The starting design was a 125-residue nanobody set against a VapC family toxin from a type II toxin-antitoxin system of Mesorhizobium. All structures and binding effects described here were computed, and none were measured.

Target sequence: MYLLDTQALTDLVSGSKNAIRDRVERAEMQDHDVKASVVSFGLLKARILAMSDPSARDVWERRFEVARRKMRASGDLLEVSEATAMEFAFLYGLDLFRGNAAGQAIPLGDGDLLVLATAISEGFTLLTNDAQGYAEAIRNRGLLVEQV

Starting nanobody: DVQLVESGGGLVQPGGSLRLSCAASGRTSSIKWMGWFRQAPGKAREFVVAINRGGSTLDAVSLEGRFTISRDNAKNTVYLQINSLRPEDTAVYYCASTTGYRGMRGILNGEPDYWGQGTLVTVSS

Folding the sequences together gives this model.
């Protein structure tokens, strides 16, 4: 079973051709489940609400609702369980960050940590377009990752 | 346990430069981040900058390129280079470190595991 991280969910919802969309289509053709956390949907919704262009915001809201309703109907929209909340506590103590061009560490946000915790606690493989920030979770907590 | 000893504080003129050092001793292999906080008279202690073993940095939002941290892993020492000093930089500068669970979050939350005793920097004409 696969879980999208927040950026992968964003790519799926974008309506554009991309590697994540192609990978999800292949998984569905193989009868493999592709799931997403309510946390990733919440983070994407916040980004949509912050868009300054009303046209772009309306398009993204429509795509967002189609994806959300589809995943809810198929049982692929995951809540945050008690087990996920406990796993979040272990991830909180790890140094999970991405580097920028200046060499600065940009920490993963708490929402991103909850998504990683969902993948770990459920035993799902996380689909992502960028695993760079996940190394300590992979090594220390057994996060399974497929970078597309 | 970890002990942190700062050095290099003193009186400098505006526009000058100063290099602070912080040497760590004890269980230094457990250190994840080392860095600097400062406390100006009458103000809360505030985060300045930190660095991990790999050279990645955490910087306070208000830095304008005047504060540069570096690390000598062989000596378990970090350095703070302060350039273009201003009277507003007058403060006690504290070395701090985090280990274990606190890691990066301990620095960002202002709750490191260990503090040095501080070194006074005075910027005055």
């Amino acid at each position: 079973m696969y879980l999208l991280d927040t950026q992968a969910l964003t790519d799926l919802v974008s309506g554009s051709k991309n590697a994540i969309r192609d990978r999800v289509e292949r998984a569905e053709m193989q009868d493999h489940d592709v799931k997403a956390s309510v946390v990733s949907f919440g983070l994407l919704k916040a980004r949509i609400l912050a868009m300054s262009d009303p046209s772009a915001r309306d398009v993204w809201e429509r795509r967002f609702e189609v994806a959300r309703r589809k995943m809810r109907a198929s049982g692929d929209l995951l809540e945050v369980s008690e087990a996920t909340a406990m796993e979040f506590a272990f991830l909180y103590g790890l140094d999970l960050f991405r580097g920028n061009a200046a060499g600065q560490a940009i920490p993963l946000g708490d929402g991103d940590l909850l998504v990683l915790a969902t993948a770990i606690s459920e035993g799902f493989t996380l689909l992502t377009n960028d695993a760079q920030g996940y190394a300590e979770a992979i090594r220390n907590r057994g996060l399974l990752v497929e970078q597309v | 346990d970890v002990q942190l000893v700062e050095s290099g504080g003193g009186l400098v003129q505006p526009g000058g430069s100063l290099r602070l050092s912080c040497a760590a001793s004890g269980r230094t292999s457990s250190i994840k981040w080392m860095g600097w906080f400062r406390q100006a008279p009458g103000k809360a202690r505030e985060f300045v900058v930190a660095i991990n073993r790999g050279g990645s940095t955490l910087d306070a939002v208000s830095l304008e390129g005047r504060f540069t941290i570096s690390r000598d892993n062989a000596k378990n020492t970090v350095y703070l280079q302060i350039n273009s000093l201003r009277p507003e930089d007058t403060a006690v500068y504290y070395c701090a470190s985090t280990t274990g669970y606190r890691g990066m979050r301990g620095i960002l939350n202002g709750e490191p595991d260990y503090w040095g005793q501080g070194t006074l920097v005075t910027v005055s004409s």

Residues are numbered sequentially along each chain, not by an antibody scheme. In CDR1, K32 hydrogen-bonded to the backbone of target G93, and W33 packed against and hydrogen-bonded to target D95. In CDR2, S56 rested on target F97, T57 paired its backbone with target G103 and A105, L58 lay against A105, and D59 hydrogen-bonded to target Q104. From CDR3, Y101, M104, R105 and L108 reached target residues between Y92 and D110.

## Mutant 1: Y101R

Y101R in CDR3 made predicted binding much weaker. The tyrosine had lain against target Y92 and G93, whereas the arginine mutant had no reliable pose. The starting interface may have depended on that flat ring for support.

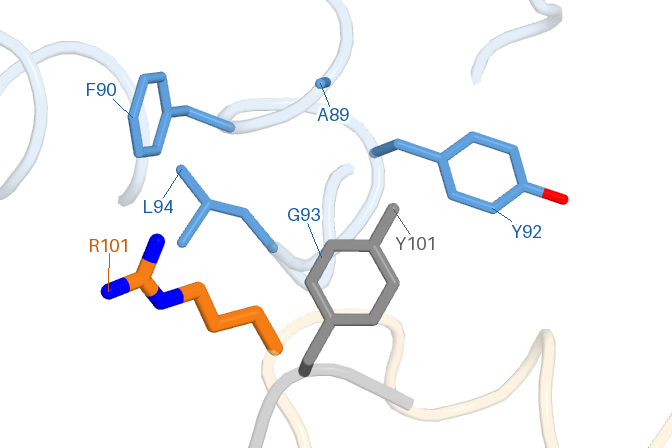
Y101R overlaid on the earlier pose near target Y92 and G93, with the old side chain gray, the new one orange and target residues blue. In every panel, a dashed line is a polar contact in that particular model; some don't hold up in repeat predictions, and the text doesn't count them.

## Mutant 2: L58I

L58I in CDR2 was predicted to be strongly deleterious. Leucine had packed against target A105, and its isomer could not be docked with confidence. Isoleucine branches closer to the backbone, which may fit this spot poorly.

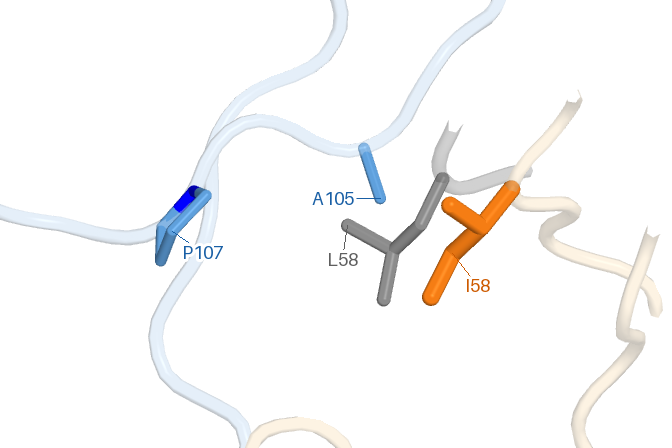
L58I beside target A105 and P107.

## Mutant 3: L58M

With L58M, predicted binding again fell sharply. Methionine is hydrophobic but unbranched, and it left the pose uncertain. The contact with target A105 seemed to need leucine's shape as well as its nonpolar character.

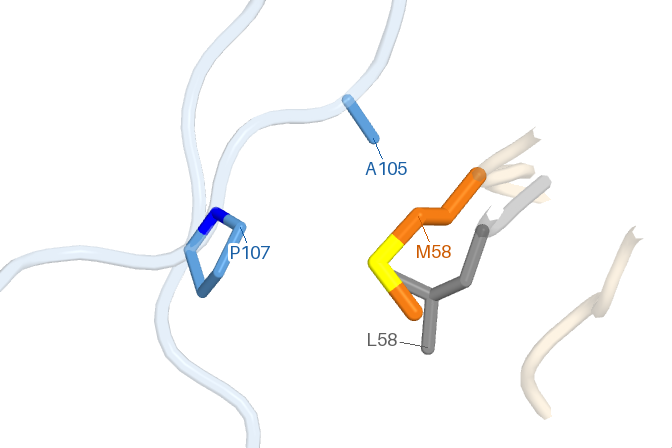
L58M with target A105 and P107.

## Mutant 4: N52S, G55R, L58F, M104L

Combining N52S, G55R and L58F in CDR2 with M104L in CDR3 gave far weaker predicted binding. N52 and G55 had only grazed target F97 and G103, respectively, while L58 had covered target A105 and M104 had packed against target D95, F97 and P107. No dependable pose emerged, and the four effects could not be separated.

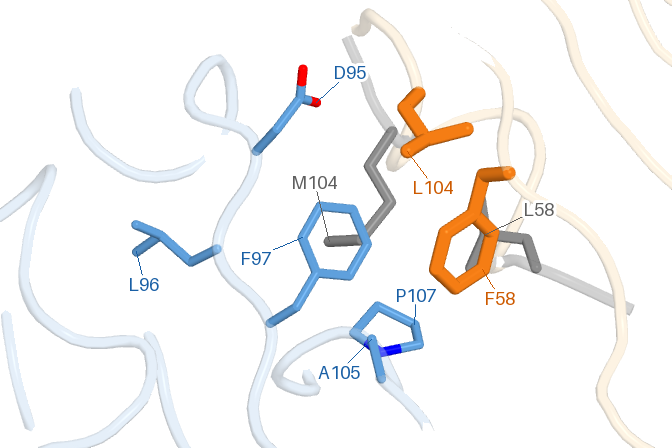
M104L and L58F near target D95, F97, A105 and P107.

## Mutant 5: K32M

The CDR1 substitution K32M was predicted to be highly deleterious. Lysine had hydrogen-bonded to the backbone of target G93, and without it the placement became unreliable. Methionine has similar reach but no charged amine, suggesting that the tip mattered, particularly near acidic target D95 and E136.

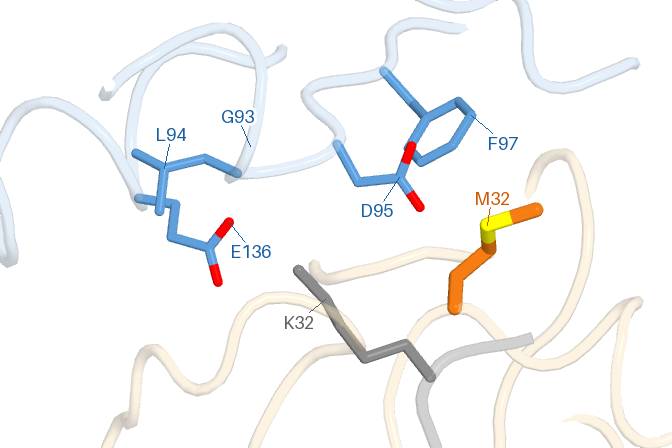
K32M near target G93, D95 and E136.

## Mutant 6: Y101P, G106R, I107M, L108E

Predicted binding was weaker with Y101P, G106R, I107M and L108E together in CDR3. Y101 had packed against target Y92 and G93, and nanobody L108 against target P107; the other two had no lasting contact. The mutant's pose was uncertain. Proline's rigidity or a new charge beside a nonpolar surface could have contributed, but neither was isolated.

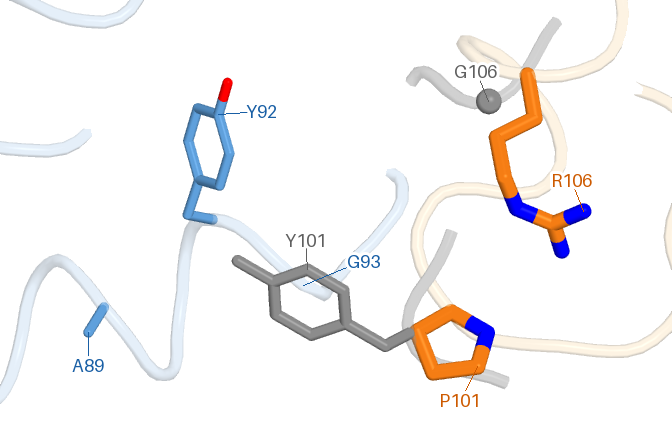
Y101P and G106R with target A89, Y92 and G93.

## Mutant 7: R105E

R105E in CDR3 weakened predicted binding drastically. Arginine had packed against target Y92, hydrogen-bonded to the backbone of target L108 and formed a salt bridge with target D110. Glutamate gave no trustworthy pose, plausibly because it cannot donate that hydrogen bond and would repel D110.

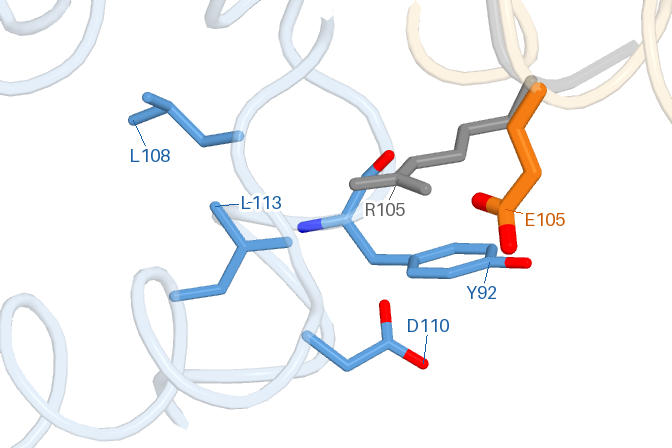
R105E overlaid on the earlier pose near target Y92, L108 and D110.

## Mutant 8: T99V

T99V in CDR3 was predicted to be beneficial, and this mutant became the current lead. Neither residue touched the target consistently, so contacts did not explain the gain. Exchanging a hydroxyl for a methyl group may have helped the loop settle.

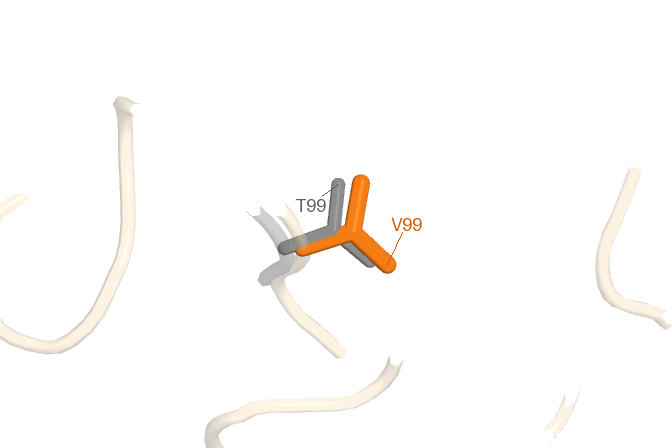
T99V, with no target residue close enough to draw.

## Mutant 9: G100R

Adding G100R in CDR3 weakened predicted binding relative to the current lead. Glycine had brushed target G93, but arginine found no stable partner. Although K32 gained a salt bridge with target E136, Y101 lost its packing on G93 and a hydrogen bond that it made in the lead to the backbone of target A89. The loop may have needed glycine's flexibility.

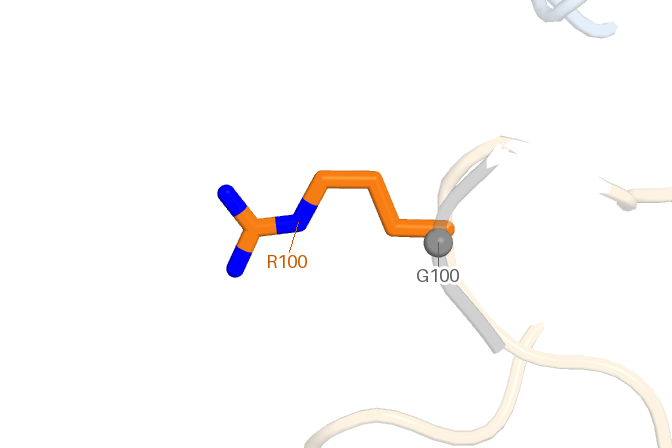
G100R, with no target residue within drawing range.

## Mutant 10: S56W

Predicted binding was stronger with S56W in CDR2. Serine had packed only against target F97, whereas tryptophan also covered target G99, G103 and Q104. Glycines leave the backbone exposed, which probably suited a broad, flat ring. The current lead now carried T99V and S56W.

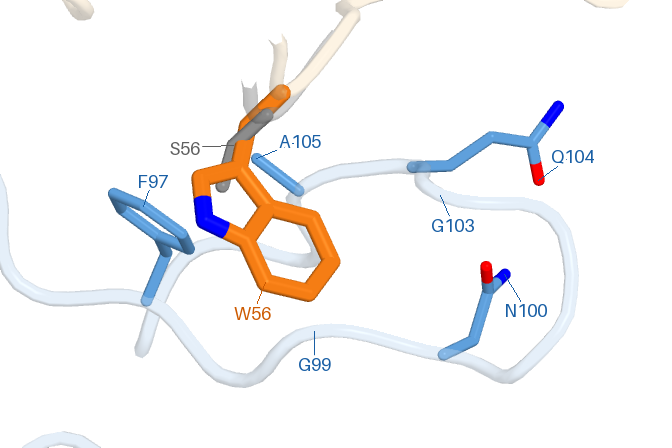
S56W beside target F97, G99, G103 and Q104.

## Mutant 11: N52A, G55N, T57K, Y101M

N52A, G55N and T57K in CDR2, with Y101M in CDR3, were predicted to be severely deleterious. Positions 52 and 55 lost their faint contacts, while K57 preserved the backbone pairing. M101 still touched target G93 but lost target Y92 and A89, and W56 slipped off target Q104. W33 gained packing on target F97, and R105 moved its hydrogen bond from target L108 to Y92. No single substitution could be blamed.

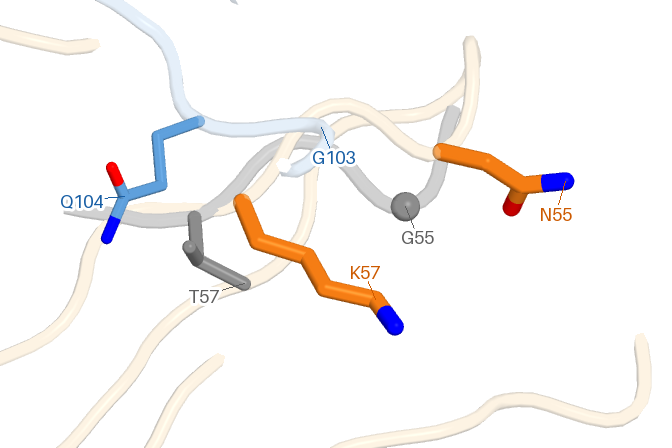
T57K and G55N near target G103 and Q104.

## Mutant 12: Y101R

Made in the current lead, Y101R was predicted to be neutral and was not kept. Arginine retained the hydrogen bond to target A89 but lost the packing on target Y92 and G93, and R105 again switched from target L108 to Y92. This substitution had been very costly in the starting design, so T99V and S56W had perhaps reduced the reliance on the tyrosine.

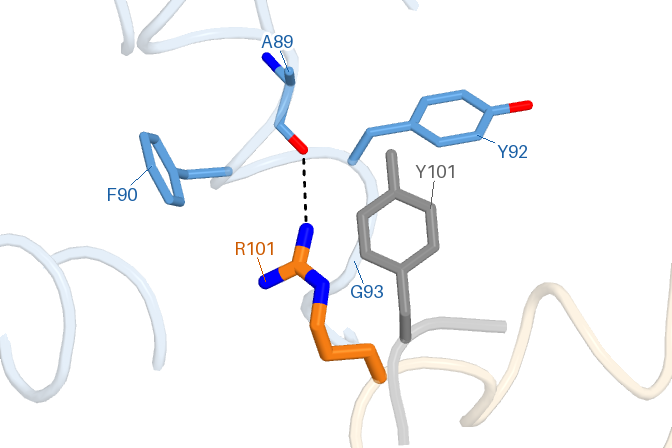
Y101R beside target A89, Y92 and G93.

## Mutant 13: W33N

W33N in CDR1 left predicted binding much weaker. Tryptophan had both packed against and hydrogen-bonded to target D95, and the mutant could not be placed reliably. Asparagine can also donate hydrogen bonds, but it probably lacked the necessary reach and bulk.

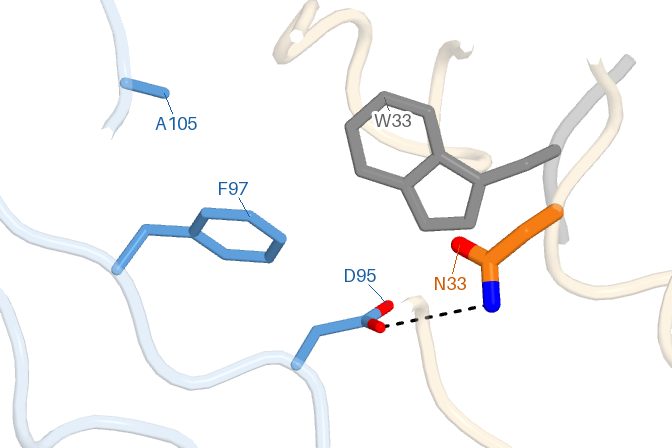
W33N near target D95, F97 and A105.

## Mutant 14: W56Q

A large drop in predicted binding followed W56Q in CDR2. Like the original serine, glutamine packed only against target F97, giving up G99, G103 and Q104. This supported the inference that the patch rewarded a wide aromatic surface.

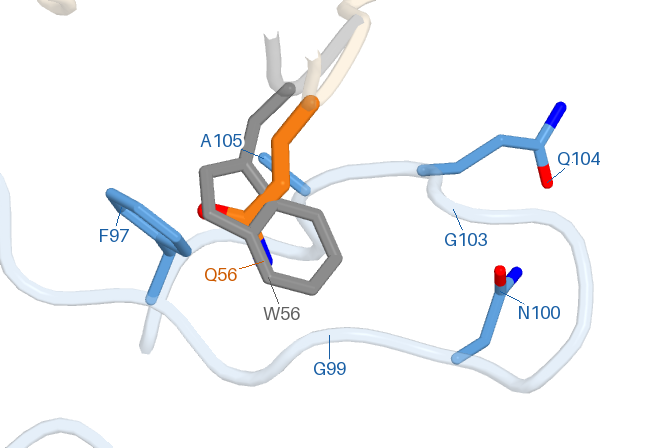
W56Q with target F97, G99, G103 and Q104.

## Mutant 15: D59Y

D59Y in CDR2 left predicted binding essentially unchanged. Aspartate made only glancing contact with target Q104 in the current lead, whereas tyrosine packed against it, and T57 gained a hydrogen bond to the backbone of target G103. The added contacts brought no net benefit, and D59 stayed.

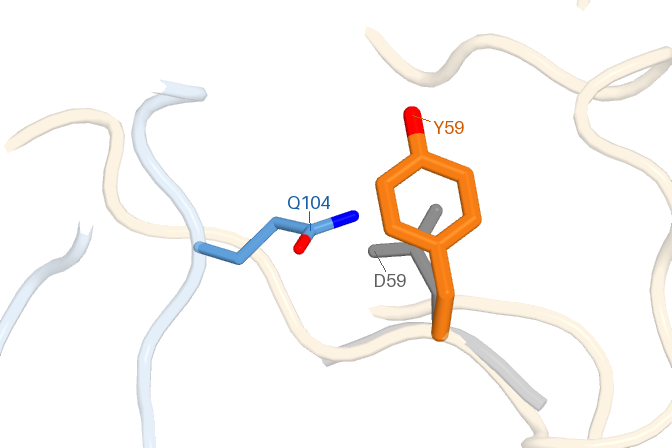
D59Y beside target Q104.

## Mutant 16: T57L

The predicted effect of T57L in CDR2 was neutral, so the lead was unchanged. Leucine kept the hydrogen bonds to target G103 and A105, while R105 traded target L108 for Y92. Position 57 bonded through its backbone, which likely explained its tolerance of a different side chain.

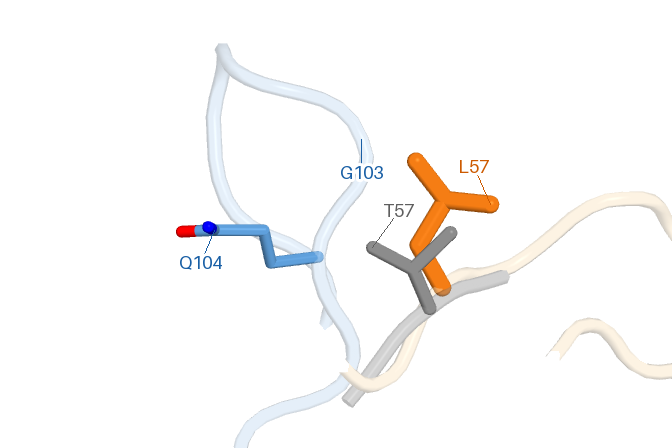
T57L next to target G103 and Q104.

## Mutant 17: S29D, G54D, Y101R, G103A

S29D in CDR1, G54D in CDR2, and Y101R and G103A in CDR3 together made predicted binding stronger, and all four entered the current lead. Positions 29 and 54 made no lasting contact before or after. R101 gave up target A89 and Y92 and only skimmed G93, but neighbouring R102 now packed against Y92 and hydrogen-bonded to its backbone. Nanobody A103 made a backbone hydrogen bond to target D95, which glycine had hardly reached, and W56 extended to target Q132.

In exchange, W33 lost its packing on D95, and R105 lost its packing on Y92 and its salt bridge with target D110. CDR3 seemed to have resettled, but no one substitution could be credited.

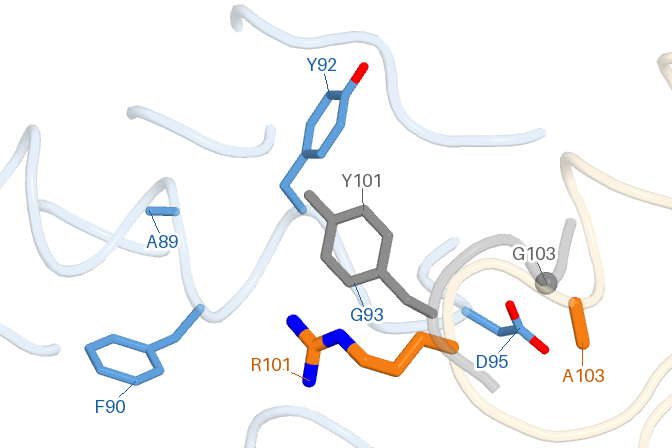
Y101R and G103A near target A89, Y92, G93 and D95.

## Mutant 18: A103P

A103P in CDR3 was predicted to be deleterious and was dropped. Proline packed against target D95 but lost alanine's backbone hydrogen bond, probably because it has no amide hydrogen. R105 regained target Y92 and D110, and L58 reached target P107. However, the K32 salt bridge with target E136, the W56 contact with target Q132 and the D59 hydrogen bond to target Q104 all disappeared.

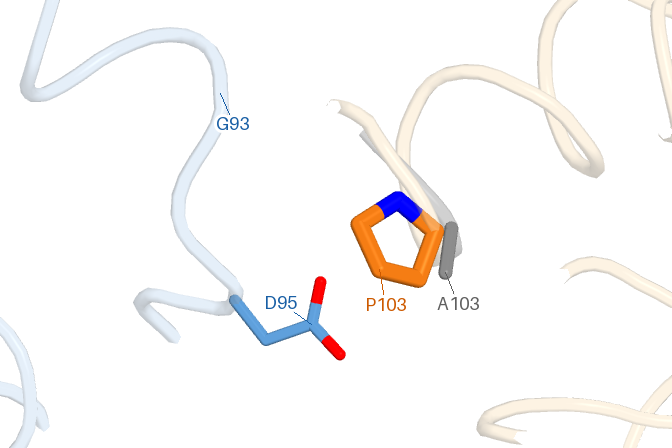
A103P beside target G93 and D95.

## What the target wants

The best design was mutant 17, carrying S29D, G54D, S56W, T99V, Y101R and G103A. Its modelled interface was confident, and its predicted binding was far stronger than the starting design's.

Final nanobody: DVQLVESGGGLVQPGGSLRLSCAASGRTDSIKWMGWFRQAPGKAREFVVAINRDGWTLDAVSLEGRFTISRDNAKNTVYLQINSLRPEDTAVYYCASTVGRRAMRGILNGEPDYWGQGTLVTVSS

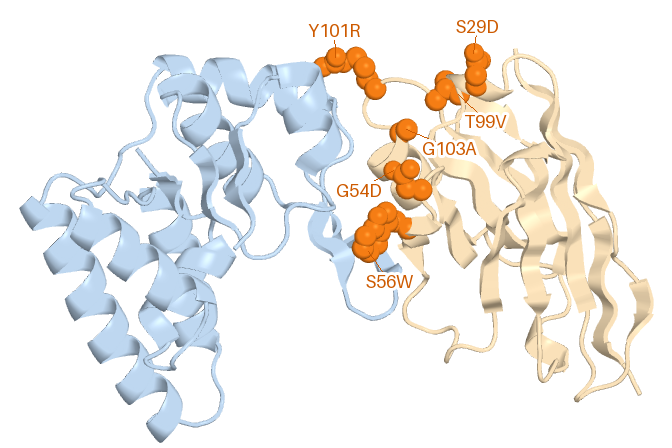
The whole final complex, with the target pale blue, the nanobody pale orange and side chains that differ from the start as orange spheres.

The predictions favored surrounding target D95 with partners: a positive K32, which also bridged to target E136, a tryptophan at 33, and the backbones of A103 and M104. In CDR2, they favored a broad aromatic at 56 over target F97 and its nearby glycines, backbone pairing at 57, and leucine at 58 against target A105. In CDR3, R102 lay along target Y92 and G93, M104 covered target F97 and P107, and R105 bonded to the backbone of target L108. Valine was preferred to threonine at 99, despite making no steady contact.

Positions 57 and 59 tolerated the single substitutions tried, and the need for tyrosine at 101 depended on the background. The predictions argued against removing the charge at 32 or reversing it at 105, shrinking either tryptophan, reshaping L58, or placing arginine at 100 or proline at 103.